# Shaping a minibinder for a PEP-CTERM protein

A tryptophan, flanked in its loop by a phenylalanine and a proline, is the landmark of this site on the target, a PEP-CTERM sorting domain-containing protein from Burkholderiales. The binder has 73 residues. Every structure and every effect on binding described here comes from computation, not experiment.

Target sequence: MTFKHTFLAAVLATTALWAQAQTVSVTGPATPITVGDTFTLDIVGTDFIDKIFGGGYNISFDATKLSLASITRPAFWELGGPDAVIDNAAGTAIDVNFNTLNARNGDFLTATLTFKAIGAGPVEVSLSDSPFWPYGNEASEAVPVSYASASFNVAAVPEPESLAMLLAGLGVFAALRQRRHQG

Starting binder: MDEEEMEKLAKILEFQLRSRKLTDAGEEALDEDSPKFKKAKKYLSENFPGFVEDPEDVREITRLAFELIKEKQ

The two are predicted to dock like this:
């Protein structure tokens, strides 16, 4: 009785570990990001055991801090597919997809995102399943995929008005010093 | 397009139709005048424009996809 329950628990724990092997990740930026910068993030598949003909995902990001300008597939996804729907008011890109007749496994680029930084602060670019673009293997079966986000900071730039107020303040201070010495 | 490429694209179409629950592949789905067959042809043409342009290839890829769906049921 107890032996069978122990065996079942061990099997379930083993299969759970395998579910984390195939990952699609947002890379972090190559350099620090400041408001006003245009930069790219790569979305990469890693440790794919199964050869896949394609797949896809949805992207989420903070629309107050980032604006997504474009999504570019590498040329080896030669079948292409429809354009993802980018909604910069919502901070989403829906149904990013990539397809090939030449199934591949291992590590591969799925897309490069071109963003503009429009607001300062911490940001996260995250991924989730697209119901319309599951990852299909050579047996025409969906493969499990785990996602990893990227988190980074967008640095502020001093406002020109702030510099003008500083300069105006220094001018007022200098004028007041002059009146005290003359008066 | 060559037969190997058609077979691979039929597998991709079959997978996509199953994933979207467009897969009730009874005898009526193999009828090229059926709504399911016409919808699958439209899906193929809209999602991979310029890759499959010959109407006979579109029809044959679609037929092969439904044969694969039937085999998995």
């Amino acid at each position: 009785m107890t032996f069978k329950h122990t065996f079942l628990a061990a099997v379930l724990a083993t299969t759970a570990l395998w579910a984390q092997a195939q990952t699609v990740s947002v890379t972090g930026p190559a350099t620090p990001i400041t408001v006003g910068d245009t930069f790219t993030l790569d979305i990469v598949g890693t440790d794919f055991i199964d050869k896949i003909f394609g797949g896809g995902y949805n992207i989420s990001f903070d629309a107050t801090k980032l604006s997504l300008a474009s999504i570019t597939r590498p040329a080896f996804w030669e079948l292409g597919g429809p354009d993802a729907v980018i909604d910069n008011a919502a901070g989403t890109a829906i149904d990013v997809n990539f397809n090939t007749l030449n199934a591949r496994n291992g590590d591969f680029l799925t897309a490069t995102l071109t963003f503009k930084a429009i607001g300062a602060g911490p940001v996260e670019v995250s991924l989730s399943d697209s119901p319309f673009w599951p990852y299909g293997n050579e047996a025409s079966e969906a493969v499990p995929v785990s996602y990893a986000s990227a988190s980074f900071n967008v640095a502020a730039v001093p406002e020109p008005e702030s510099l003008a107020m500083l300069l105006a303040g220094l001018g007022v201070f200098a004028a007041l010093r002059q009146r005290r010495h003359q008066g | 397009m060559d037969e190997e490429e058609m077979e691979k694209l039929a597998k991709i179409l079959e997978f996509q139709l199953r994933s979207r629950k467009l897969t009730d592949a009874g005898e009526e789905a193999l009828d090229e005048d059926s709504p399911k067959f016409k919808k699958a042809k439209k899906y193929l043409s809209e999602n991979f424009p310029g890759f499959v342009e010959d109407p006979e290839d579109v029809r044959e890829i679609t037929r092969l996809a439904f044969e694969l769906i039937k085999e998995k049921q």

At the outset, the binder's first helix runs past target L101, F53 and the loop from F132 to A142, while binder loop residues F48 and F51 lean on target L79. Each candidate makes one or more swaps in the running best, and these carry forward only if it ranks higher.

## 1. F15H, F48V and F51Y

How is binding expected to change with F15H, F48V and F51Y? It is likely to be greatly impaired.

In helix 1, H15 hydrogen-bonds to the backbone of target Y135 but gives up the phenylalanine's contact with S140 and E141. In the binder's loop, V48 only grazes target L79 and loses N99, while Y51 keeps L79 and L101. Thinner packing may explain the loss, though no single swap can be blamed.

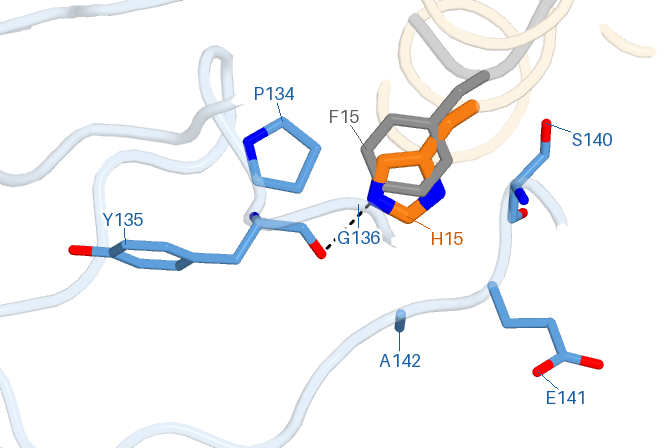
F15H beside target P134, Y135, G136 and S140 to A142, with the old side chain gray, the new one orange and target residues blue. Each close-up shows one of several predicted models, with close polar atoms joined by dashes; the text follows the consensus of the predictions, so the two can differ.

## 2. R18M

Would R18M compromise the binder's hold on the target? Probably not; the predicted hold stays about the same.

Methionine cannot make the hydrogen bond that this helix 1 arginine donates to the backbone of target S140. The backbone of binder K11 gains a bond to S140, which may compensate.

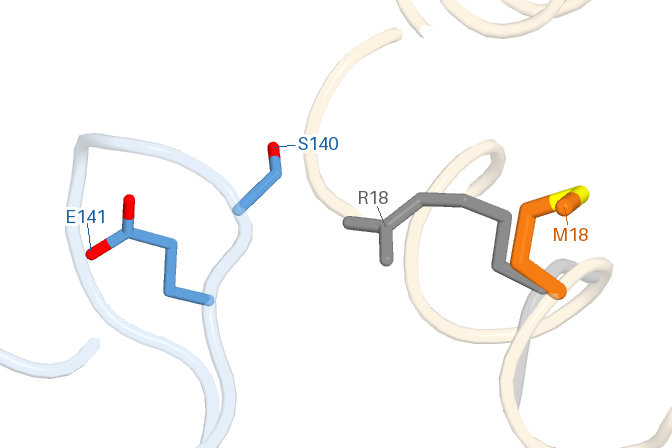
R18M with target S140 and E141.

## 3. N47F

Does N47F give the target a stronger partner? No, the prediction is an equivalent one.

This helix 2 residue trades contact with target P82 for W133. Pairing aromatic rings can be favorable, but here it seems only to replace what is lost.

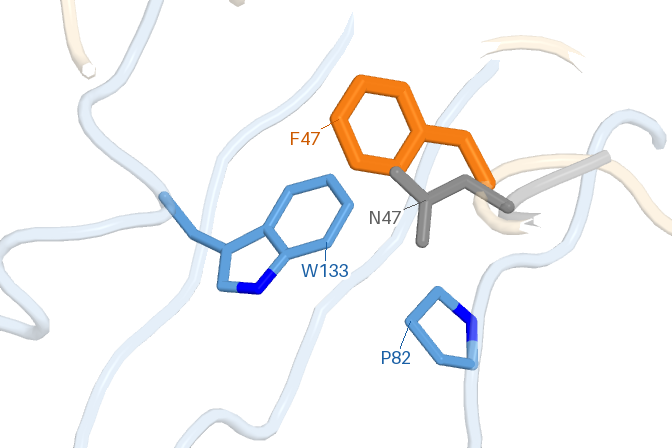
N47F with target P82 and W133.

## 4. F15V, N47A and F48Y

Are F15V, N47A and F48Y expected to enhance or reduce affinity? They are expected to enhance it, and this candidate becomes the running best.

The smaller V15 keeps most of the phenylalanine's target contacts, losing Y135. A47 only brushes the target near P82. Y48 stays against target L79, reaches W133 and hydrogen-bonds to N99, as phenylalanine's side chain cannot. Elsewhere, binder K11 meets target F53 and binder S19 bonds to the backbone of P131, while binder R18 and R20 lose their hydrogen bonds. The helix may be settling differently, but the credit belongs to the swaps as a set.

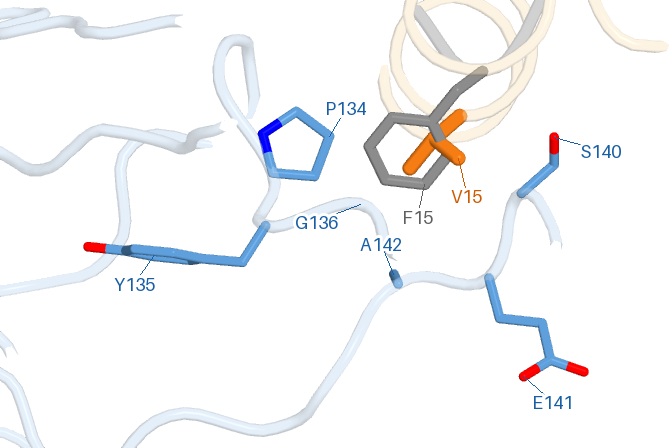
F15V with target P134, Y135, G136 and S140 to A142.

## 5. I12T

What is the expected effect of I12T relative to the running best? Binding is likely to be far weaker.

In helix 1, I12 rests against the ring of target F53, which the shorter, more polar threonine hardly reaches. Binder Y48 also loses target W133. Hydrophobic contact at position 12 appears important.

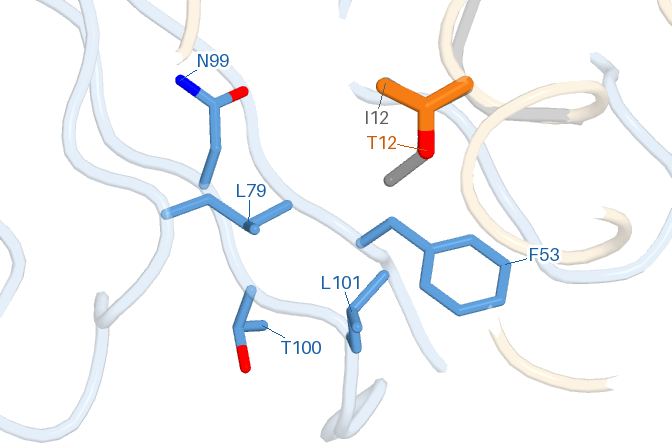
I12T with target F53, L79 and N99 to L101.

## 6. I12W

Would I12W loosen the binder's hold? Yes, the predicted hold weakens severely.

Tryptophan keeps target F53, adds L79 and L101, and hydrogen-bonds to N99. Yet binder K8 loses F53, and binder V15 loses target P134 and E141. The bulky ring may displace its neighbors. Together with the threonine result, this suggests that both size and hydrophobicity matter here.

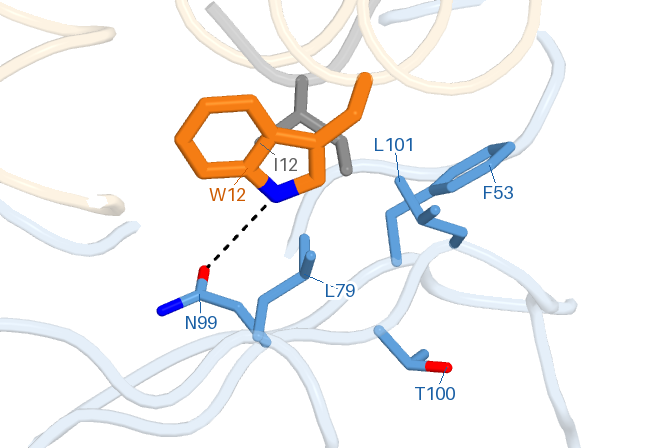
I12W with target F53, L79 and N99 to L101.

## 7. K8L, V15A and R20F

Do K8L, V15A and R20F make a stronger partner than the running best? No, the modelled binding is comparable.

All lie in helix 1. L8 keeps target F53 and L101, and F20 keeps F132, suggesting that the original lysine and arginine serve partly through their hydrocarbon stems. A15 retains only target S140. New contacts elsewhere, such as binder L9 with target L79, may offset that loss.

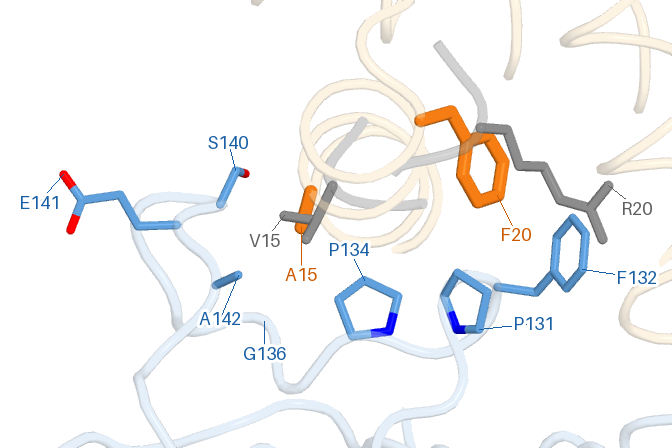
V15A and R20F with target residues including F132, P134 and S140.

## 8. R20N, E46G and F51I

Should R20N, E46G and F51I raise or lower affinity? They are expected to lower it.

N20 stays against target F132 and bonds to the backbone of P131. I51 keeps target L79 but loses L101. In helix 2, G46 has as little contact with target P82 as the glutamate does. Lost packing or glycine's tendency to loosen helices could each contribute.

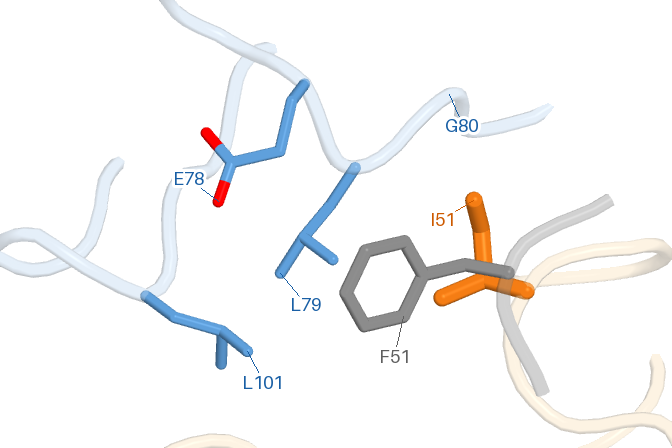
F51I with target E78, L79, G80 and L101.

## 9. E5R, A47P and F51M

How should binding compare after E5R, A47P and F51M? It is predicted to be impaired.

In helix 1, R5 preserves the contact with target L101, whereas M51 loses L101 and keeps L79. P47, like alanine, only skims the target, but proline may distort helix 2. Binder V15 also slips off target E141 and A142. These effects cannot be separated.

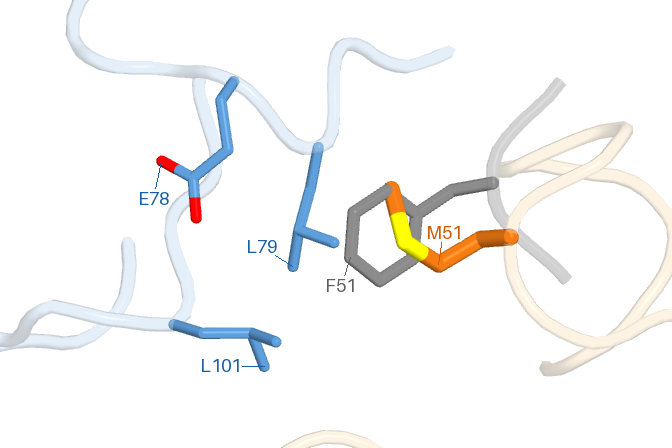
F51M with target E78, L79 and L101.

## 10. D24Y

Is D24Y likely to compromise the hold? No, the computed hold is essentially unchanged.

Neither aspartate nor tyrosine at this loop position makes lasting contact with the target, so the added ring apparently has nothing to engage.

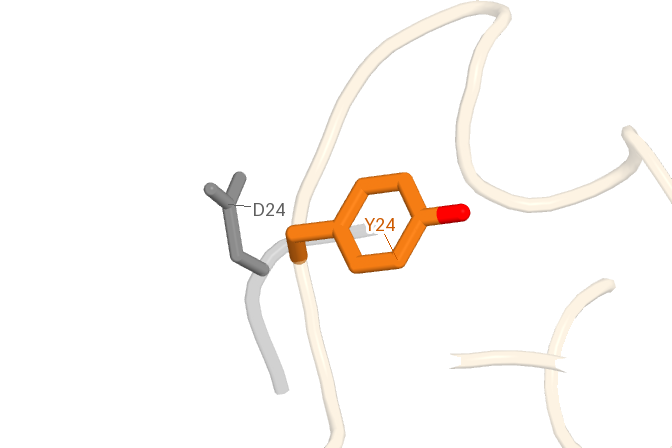
D24Y, with no target residue close enough to draw.

## 11. E46P

Does E46P offer the target a stronger partner? No, it is predicted to be a weaker one.

Both residues merely graze target P82, and some contacts are gained elsewhere, so contacts do not explain the drop. Proline and the earlier glycine are both poor helix formers, which suggests that position 46 supports the shape of helix 2.

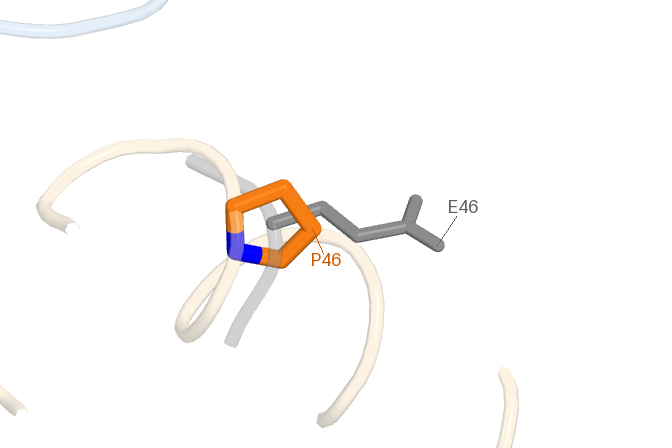
E46P, with no target residue close enough to draw.

## 12. Y43F, A47D and F51E

Are Y43F, A47D and F51E expected to enhance or reduce affinity? They are expected to do neither.

In helix 2, F43 remains at the fringe of target F132, while D47 makes fuller contact with W133. E51 keeps target L79 and loses L101. Binder K8, R18 and R20 gain hydrogen bonds to the target backbone, perhaps compensating. Losing the ring at position 51 is thus tolerable in some combinations.

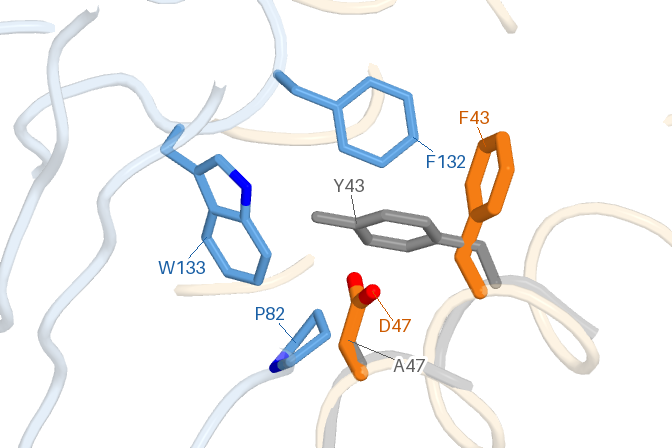
A47D and Y43F with target P82, F132 and W133.

## 13. K8D, S19Y and F51I

What binding outcome is expected from K8D, S19Y and F51I? A large loss is predicted.

D8 and I51 both let go of target L101. In helix 1, Y19 keeps target P134 and reaches A142, but forfeits serine's bond to the backbone of P131. Uncovering L101 and crowding the target loop are both plausible causes.

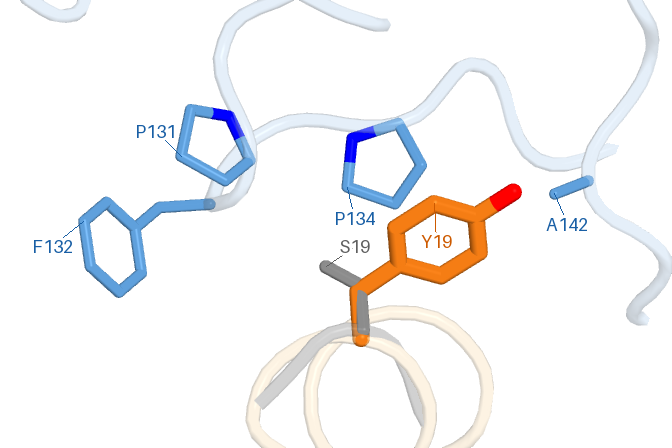
S19Y with target P131, F132, P134 and A142.

## 14. F51Y

Would F51Y alone weaken the hold? That is unlikely; the modelled hold is much the same.

Tyrosine still spans target L79 and L101, and adds E78 without evident benefit. This hints that the other swaps hurt the first candidate, although the surrounding sequence now differs.

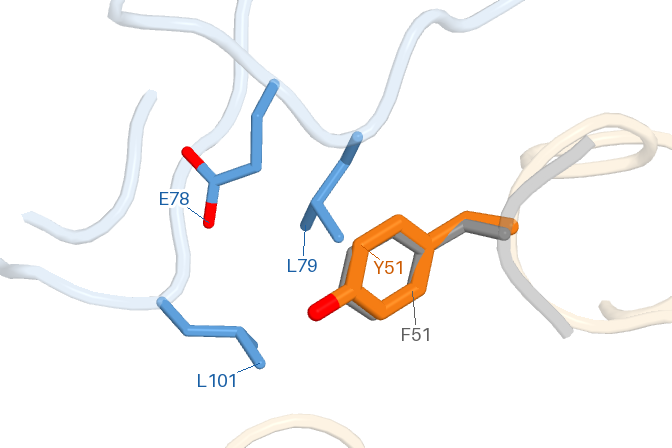
F51Y with target E78, L79 and L101.

## 15. L9N, S19Y and Y43I

Do L9N, S19Y and Y43I yield a stronger partner? No, the prediction is a far weaker one.

In the running best, L9 touches target L101, S19 engages P131 and P134, and Y43 lies at the edge of F132 and W133. The candidate cannot be placed reliably on the target, so its contacts are unknown. S19Y recurs in a heavy loss, but again alongside other swaps.

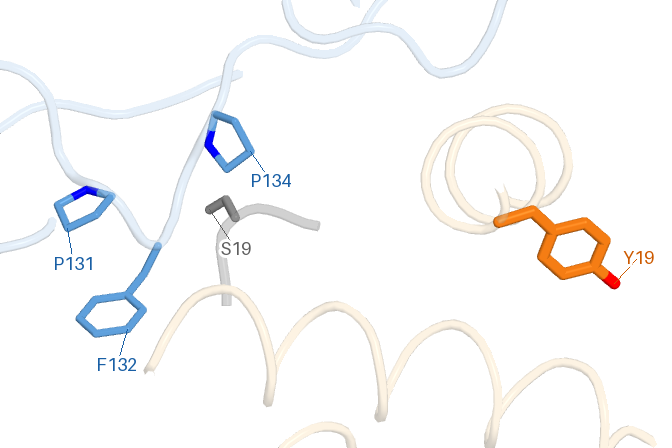
S19Y, laid onto the earlier design's pose, with target P131, F132 and P134.

## 16. S19A

Should S19A increase or decrease affinity? It is expected to increase it, and this candidate becomes the running best.

Alanine gives up the hydrogen bond to target P131 but nestles against F132 as well as P134. Neighboring binder R20 regains its bond to the backbone of F132 and meets W133, although binder V15 loses target E141 and A142. A small, nonpolar, helix-favoring residue plausibly suits these rings better than polar serine or bulky tyrosine.

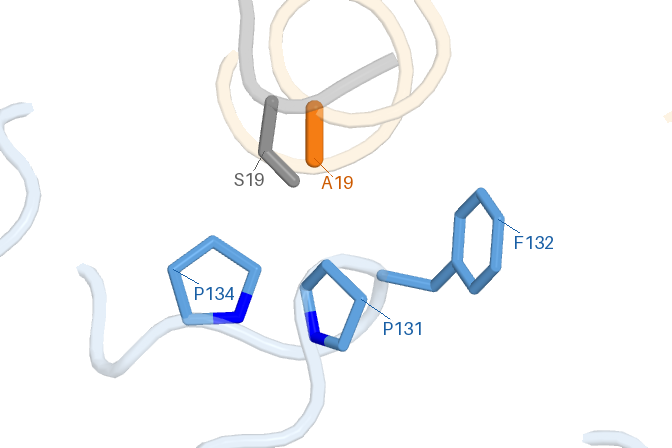
S19A with target P131, F132 and P134.

## 17. R59Y

How is R59Y expected to compare with the new running best? Binding is likely to be comparable.

In helix 3, neither side chain keeps in touch with the target. Binder Y48 gains a hydrogen bond to target N99, without shifting the outcome.

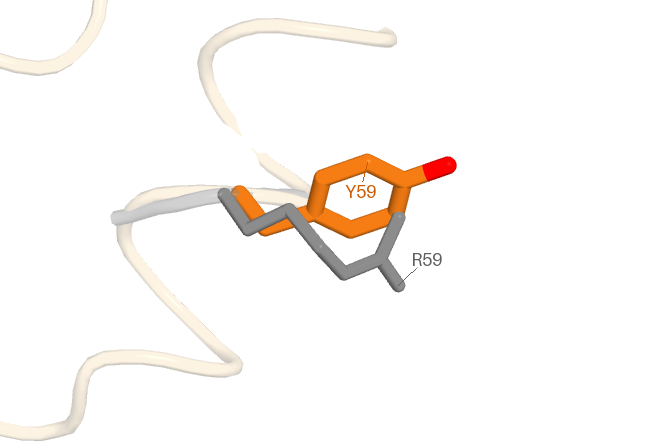
R59Y, with no target residue close enough to draw.

## 18. T23I

Would T23I undermine the hold? Probably not; it is predicted to stay level.

This loop position makes no persistent target contact before or after. Contacts around target A139 and S140 reshuffle, with no apparent net gain.

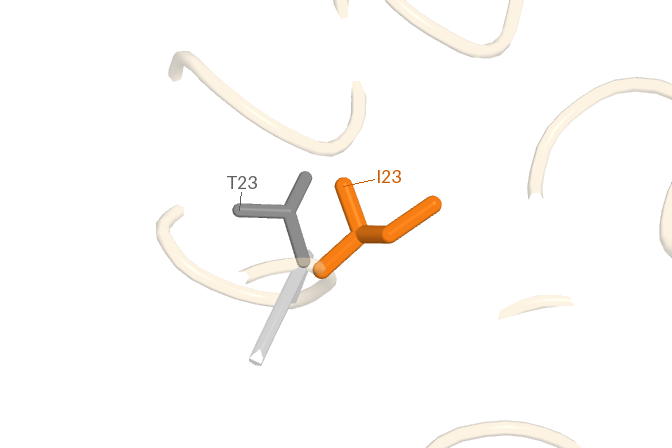
T23I, with no target residue close enough to draw.

## What this target wants from a binder

The best design is candidate 16, which carries F15V, S19A, N47A and F48Y and is predicted to bind far better than the start.

Final binder: MDEEEMEKLAKILEVQLRARKLTDAGEEALDEDSPKFKKAKKYLSEAYPGFVEDPEDVREITRLAFELIKEKQ

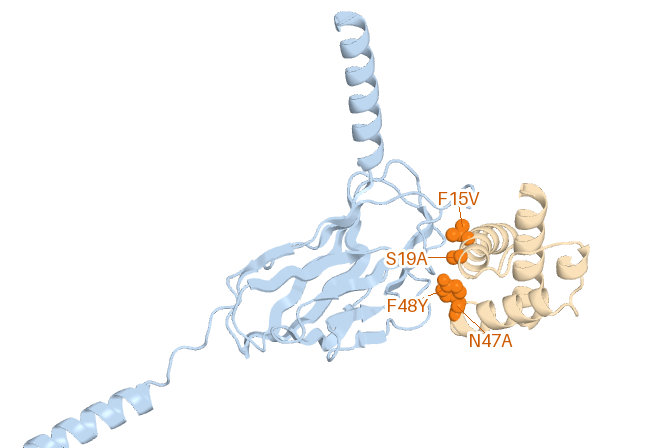
The final complex, with the target pale blue, the binder pale orange and side chains that differ from the start as orange spheres.

Helix 1 carries most of the interface, and the predictions favor carefully sized nonpolar side chains along it. Binder position 12 prefers isoleucine against target F53, and position 19 prefers alanine against F132 and P134, even at the cost of a hydrogen bond. Single swaps support both preferences. Long or hydrophobic side chains at binder positions 8 and 20 maintain contact with target L101 and F132, respectively.

The predictions also favor valine at binder position 15, beside target P134, G136 and S140, and tyrosine at 48, against L79, though these succeed only as a set with N47A. Phenylalanine or tyrosine at binder position 51 bridges target L79 and L101; a ring is the safer choice there, without being essential.

The predictions argue against a small polar or very bulky residue at binder position 12, proline at 46 and, less certainly, tyrosine at 19. The swaps at positions 23, 24 and 59, which lack lasting target contact, offer no predicted gain.